Mutating an antibody Fv against SdhE

The target was SdhE from Alphaproteobacteria, an assembly factor that helps attach FAD to succinate dehydrogenase. The site was a mostly helical surface with a short loop, combining tyrosines and aliphatic side chains with several lysines and arginines.

Target sequence: MTGDAELETRRKRLLYRSVYRGNKENDILLGQFARAHIAEFGIAELDQYERLLDTGDNEIFDWITGKVEVPTEADTPVLRKLLAFRVRF

Starting Fv: VH: EVQLVESGAEVKKPGSSVKVSCMASGGTFSDLHISWVRQAPGQGLEWMGGIIGYLDLTNYAQKFQGRVTITADASTSTVYMELSSLRSEDTAVYYCAREVEDGSTGSGGRGLSVWGQGTTVTVSS VL: QSALTQPASLSGSPGQSITISCSGSSSNIGKYDKVSWYQQHPGKAPKLIIYDVSKRPSGVSDRLSGSKSGTTASLTISGLQAEDEADYYCSSVDEDFRIVFGGGTKLTVL

Modelled complex:
Amino acid sequence: MTGDAELETRRKRLLYRSVYRGNKENDILLGQFARAHIAEFGIAELDQYERLLDTGDNEIFDWITGKVEVPTEADTPVLRKLLAFRVRF
Amino acid sequence: EVQLVESGAEVKKPGSSVKVSCMASGGTFSDLHISWVRQAPGQGLEWMGGIIGYLDLTNYAQKFQGRVTITADASTSTVYMELSSLRSEDTAVYYCAREVEDGSTGSGGRGLSVWGQGTTVTVSS
Amino acid sequence: QSALTQPASLSGSPGQSITISCSGSSSNIGKYDKVSWYQQHPGKAPKLIIYDVSKRPSGVSDRLSGSKSGTTASLTISGLQAEDEADYYCSSVDEDFRIVFGGGTKLTVL
């Protein structure tokens, strides 16, 4: 398997992880976000995004809505893209 | 309650293609998480692939990669499955099915809750 | 060759309980809680009876229950009835989020 093929496999897996989290609002938001941006992510961005997806749904939702301030250790370029992303319902 | 209605039975020659339609009613296009599953006579269920309609996102079983194409038409709430280079082994009932949506917790575990009636495709010389 | 292994057939008597196993791997059943079970009577489309390992769709009897341990999922049918005689399929997802089915179990009620 080539390095490009491994990268595409990872992108697809993370895209499906975005859609099938089990929280309707986050599934829609993260699914649309990943569909729009994941093809441009390299290894660094995929690492940031994967760590974000490892975060619980309530925590992500609290950051997106501004209910809880993003802690320094979670403040990555990918998360900042997500917070600026506009969902189409 | 979503209903899925498939197109009618097909008789095809080897080497040709078949395109089966699956029209959803009682729901919206954004609800179209559709899989295609086939069942050859006397055999088990075989997942072919699926589409998440609002993302236009497809995934295919490795066995069918390169022969199957799944598309959606939002304006008619219809999903299509096209299988090319048909062989006698492709004789089967072809089902479309919609993934369960658990309203309070989002999508289910890819369970297929609503099934079309099945489309019989016969491939013979 | 099914990614998930089920016994080819099982039988039970009316009123008894029976458990159908579905053995997978760490890359499917062991990785995700996305196990489903289907009941299929002759000539009919499959019917979803369990999703997310243990959840029942509306209208499915509480005689049917699902569970998993490690890489094996189980469907238990208690109080067997004649209408439980059918083919049963398990499913899960693989690492690429493709749906994979078991080979099916023919359940006979004697």

All the structures and binding effects described here were predicted by computation, and none was measured. Numbering is sequential along each chain, rather than by an antibody scheme.

In the starting design, which served as the first lead, heavy CDR-H2 lay against target L15, Y16, V19, G31, Q32 and R35. Heavy CDR-H3 reached target Y20 and K24, while light CDR-L3 met target R13, Y16, R17 and Y20.

The first mutant combined heavy D56Y with light F97Q. The aspartate had a backbone hydrogen bond to target R35, and the phenylalanine rested against target Y16, R17 and Y20. The result was a large predicted loss. The model could no longer place the Fv reliably, and either mutation might have been responsible.

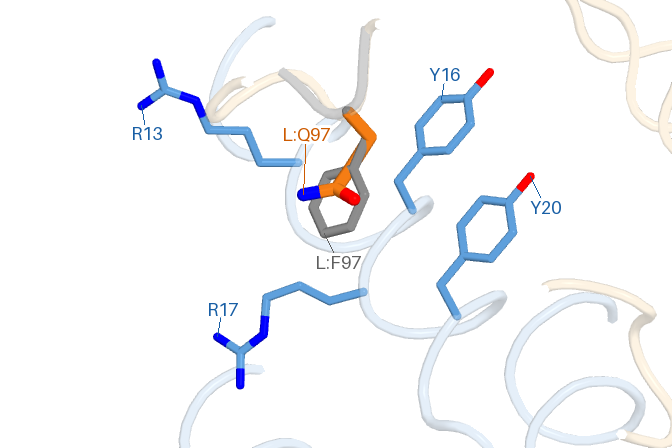
Light F97Q overlaid on the earlier pose, with the old side chain gray, the new one orange, and target R13, Y16, R17 and Y20 blue. Here and below, any dashes link polar atoms that lie close in one sampled model; a bond that most other predictions lack is treated as absent in the text.

Next came heavy Y54L with light F97K, replacing a tyrosine that grazed target V19, D27, I28 and Q32 along with the same phenylalanine. This mutant scored far below the current lead and had no dependable binding mode. A lysine near target R17 could have been repelled, though two aromatic rings were lost at once.

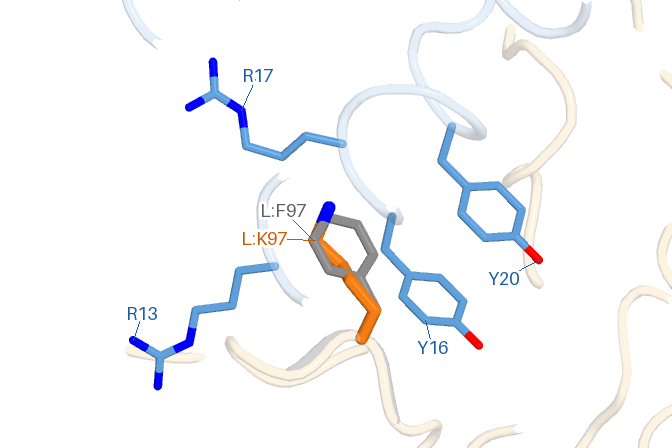
Light F97K overlaid on the earlier pose, with target R13, Y16, R17 and Y20.

Light F97L then changed only the ring lying against target Y16, R17 and Y20. By the model, this mutant was far less likely to bind, and its placement was uncertain. Hydrophobicity alone seemed insufficient, perhaps because a flat ring fits among two tyrosines and an arginine better than a branched chain does.

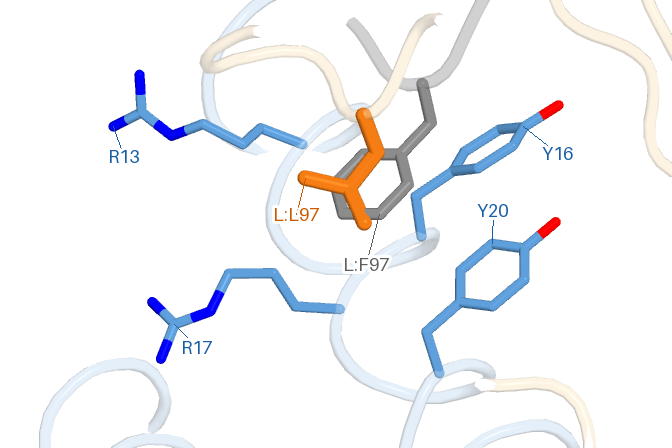
Light F97L beside target R13, Y16, R17 and Y20.

Heavy L55T and L57V shortened two leucines, the first contacting target G31, Q32 and R35 and the second target L15 and Y16. The pair ranked far lower. Threonine kept only packing against R35, and valine only against L15. Heavy D56 and N59 also lost contacts, although heavy S107 gained a backbone hydrogen bond to target D27. The smaller side chains probably covered the helices too thinly.

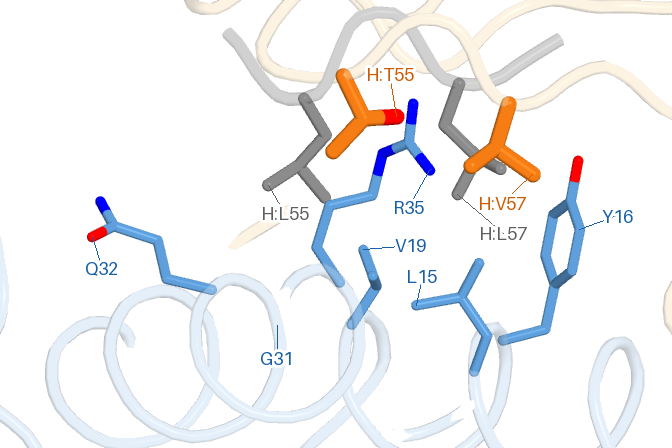
Heavy L55T and L57V with target L15, Y16, V19, G31, Q32 and R35.

Heavy Y54K, made alone, replaced the tyrosine that brushed target V19, D27, I28 and Q32. It was expected to hurt badly. The lysine found no stable partner, and the contacts of heavy L55, D56 and E101 with target Q32, R35 and K24, respectively, disappeared. Despite its slight contacts, the tyrosine may have helped seat the surrounding loops.

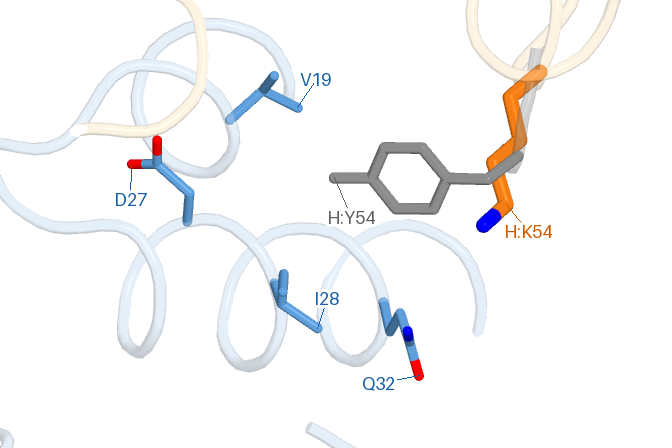
Heavy Y54K near target V19, D27, I28 and Q32.

In heavy G103Q with light D96E, the glycine had skimmed target K24 and the aspartate had formed a salt bridge with target R13. The mutant ranked about level with the current lead and was not kept. Glutamine still only skimmed K24 and glutamate preserved the bridge, which probably explains the tie.

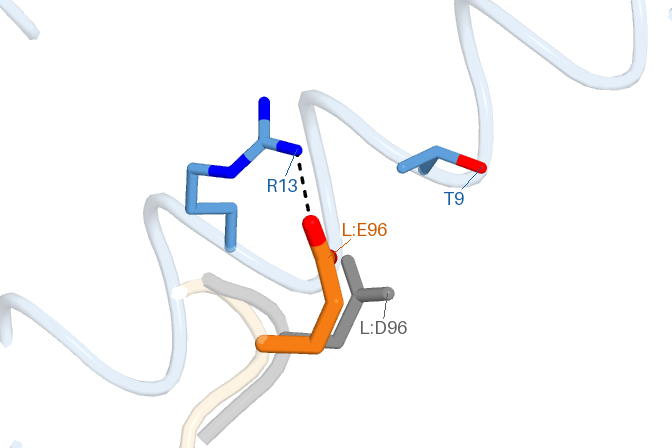
Light D96E with target T9 and R13.

Light K34H altered a CDR-L1 residue at the fringe of target Y20. The prediction was essentially unchanged, so the current lead stayed. Histidine was equally peripheral. Packing of heavy N59 against target K12 and light F97 against target Y20 dropped out without evident cost.

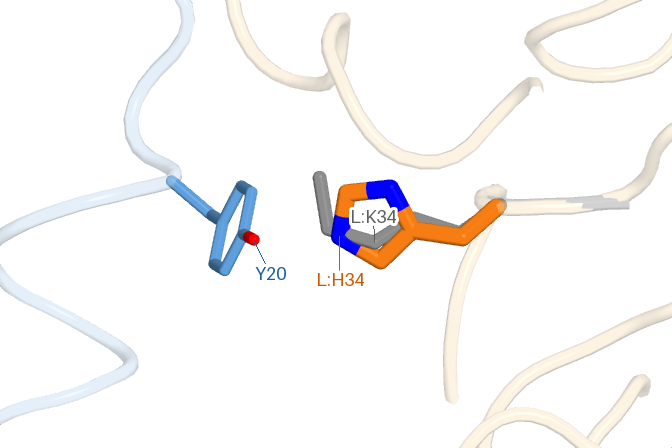
Light K34H beside target Y20.

Light D96V put a small hydrophobic residue in place of the aspartate paired with target R13. This brought a predicted gain, and the mutant became the current lead. Valine packed against target K12 and R13, while heavy N59 lost its packing with K12. Lysine and arginine have long hydrocarbon stems, and covering them may have been worth more than an exposed salt bridge.

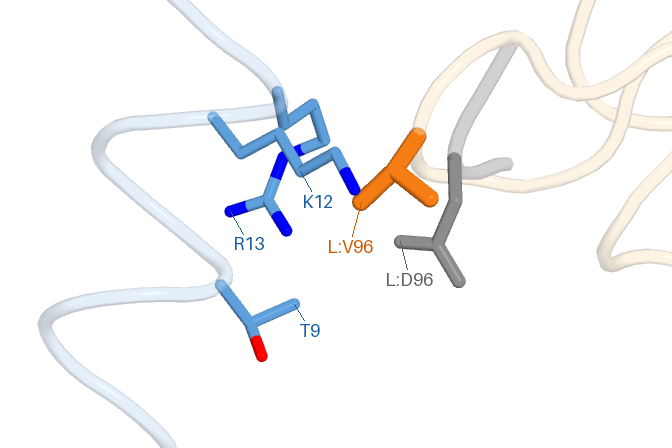
Light D96V with target T9, K12 and R13.

On that background came heavy L55F and E99L. The leucine had lain against target G31, Q32 and R35, and the glutamate had packed against and hydrogen-bonded to target Y20. Together they scored far below the current lead. Phenylalanine additionally reached target V19 and I28, but the pose moved, Y20 lost its hydrogen bonds with heavy positions 99 and 110, and heavy D56 lost its bond to R35. Depriving the Y20 hydroxyl of partners was one plausible cost, and the bulkier ring another.

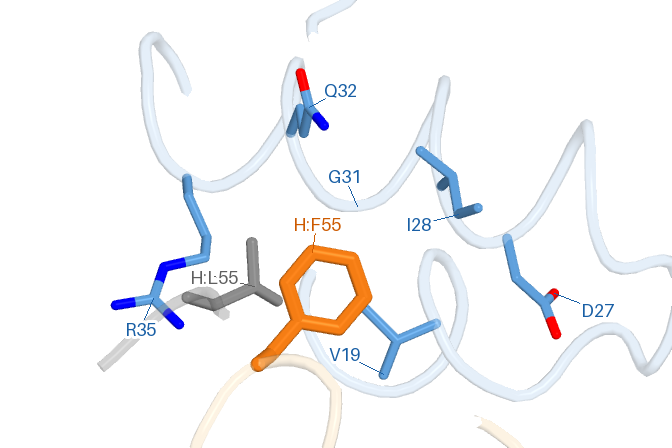
Heavy L55F among target V19, D27, I28, G31, Q32 and R35.

Heavy Y54K was then paired with heavy S107E. In the current lead, the tyrosine packed against target I28 and Q32, and the serine just reached target G22. The predicted loss was large, with no trustworthy docked structure. That agreed with Y54K alone and left the effect of S107E unknown.

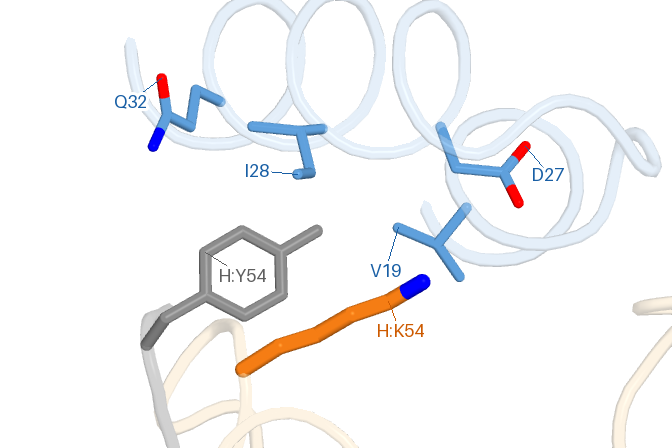
Heavy Y54K with target V19, D27, I28 and Q32.

The next mutant joined heavy S30G, at a CDR-H1 position without lasting target contact, to light V96D, where valine covered target K12 and R13. It ranked lower. The salt bridge to R13 returned, glycine made no stable contact, and heavy N59 lost a hydrogen bond to K12. This fitted a preference for valine, although S30G could have contributed.

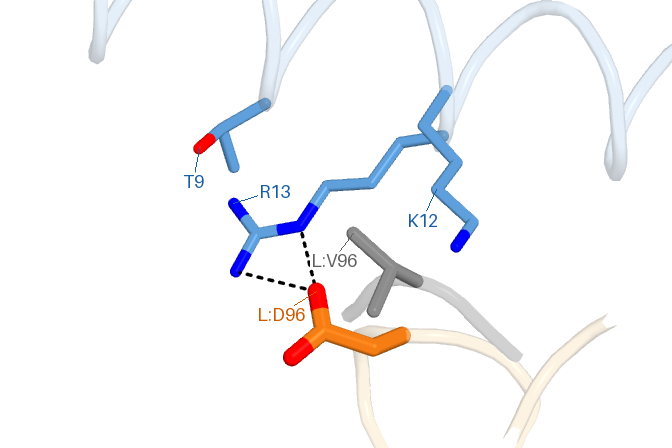
Light V96D beside target T9, K12 and R13.

Heavy R110K exchanged an arginine that both packed against and hydrogen-bonded to target Y20. It scored about the same and was not carried forward. Lysine made both contacts, suggesting that the guanidinium group was dispensable.

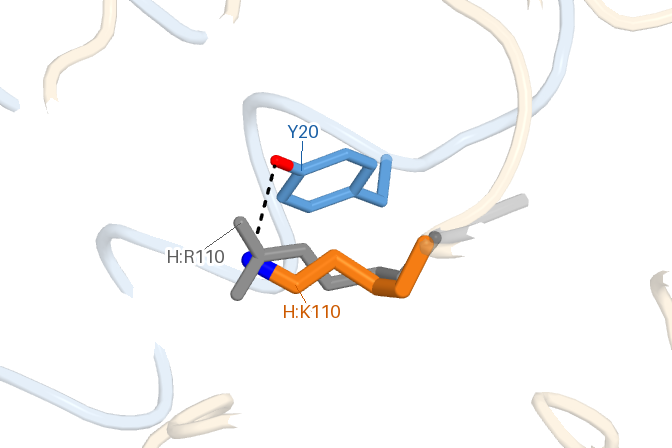
Heavy R110K next to target Y20.

Heavy Y54T and light F97T replaced the rings contacting target I28 and Q32 and target Y16, R17 and Y20, respectively. The model judged binding much less likely and settled on no convincing arrangement. Threonine was presumably too small to replace the rings, though the two effects could not be separated.

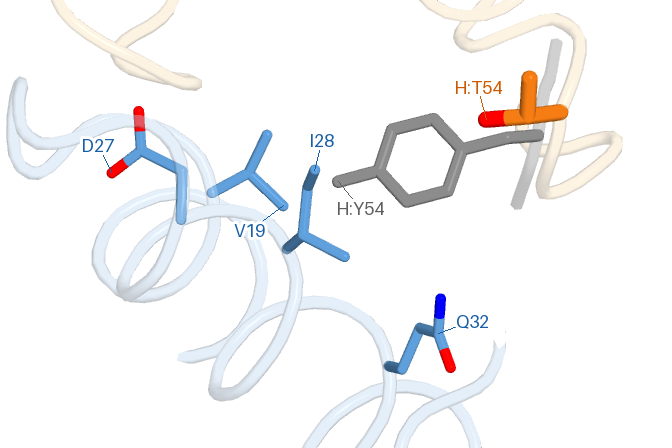
Heavy Y54T overlaid on the earlier pose, with target V19, D27, I28 and Q32.

Heavy G53L added a side chain at a CDR-H2 position that had no persistent contact with the target. It scored above the current lead and took its place. The leucine made no persistent contact either, so the contacts did not explain the gain. Replacing a flexible glycine might have steadied the loop.

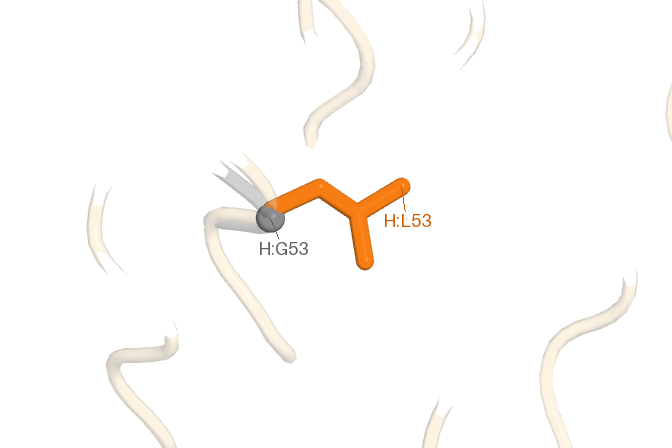
Heavy G53L, with no target residue near enough to draw.

Heavy G108K and R110K were added together in CDR-H3, where the glycine had no regular partner and the arginine held target Y20. The pair was expected to help and was kept. Both lysines packed against Y20, and K108 made a backbone hydrogen bond to target D27, while position 110 lost its hydrogen bond. Heavy D31 gained a salt bridge with target K24 and heavy S107 met target N23, though light K31 came near the like-charged target R13. Since R110K had been neutral on an earlier lead, G108K was the likelier contributor, but it was never tested alone.

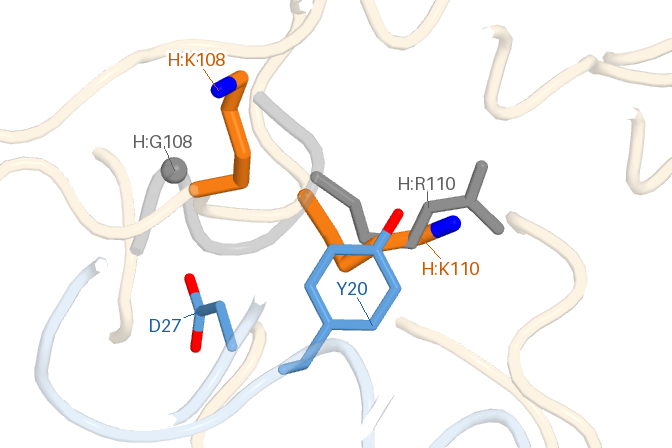
Heavy G108K and R110K with target Y20 and D27.

That mutant was the best overall, carrying heavy G53L, G108K and R110K and light D96V. It ranked far higher than the start, with a confidently predicted interface.

Final Fv: VH: EVQLVESGAEVKKPGSSVKVSCMASGGTFSDLHISWVRQAPGQGLEWMGGIILYLDLTNYAQKFQGRVTITADASTSTVYMELSSLRSEDTAVYYCAREVEDGSTGSKGKGLSVWGQGTTVTVSS VL: QSALTQPASLSGSPGQSITISCSGSSSNIGKYDKVSWYQQHPGKAPKLIIYDVSKRPSGVSDRLSGSKSGTTASLTISGLQAEDEADYYCSSVDEVFRIVFGGGTKLTVL

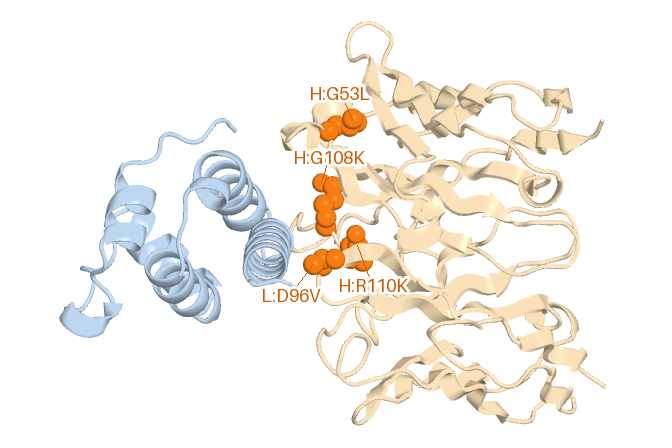
The final complex, with the target pale blue, the binder pale orange and the side chains that differ from the start as orange spheres.

For this target, the predictions favored aromatic rings at light F97, against target Y16, R17 and Y20, and at heavy Y54, against target I28 and Q32. They also favored keeping heavy L55 and L57 across the helices, although those were only changed in double mutants. Around target Y20, the preferred design offered hydrogen bonds from heavy H33 and E99 and packing from long side chains at heavy 108 and 110. Valine was preferred to aspartate at light 96, beside target K12 and R13, and leucine to glycine at heavy 53.

By the model, the things to avoid were replacing either ring with the non-aromatic residues tried, shortening both contacting CDR-H2 leucines, and combining a bulkier heavy 55 with a nonpolar heavy 99. Despite the site's many positive charges, the predictions favored close hydrophobic and aromatic packing, with polar partners kept for target Y20.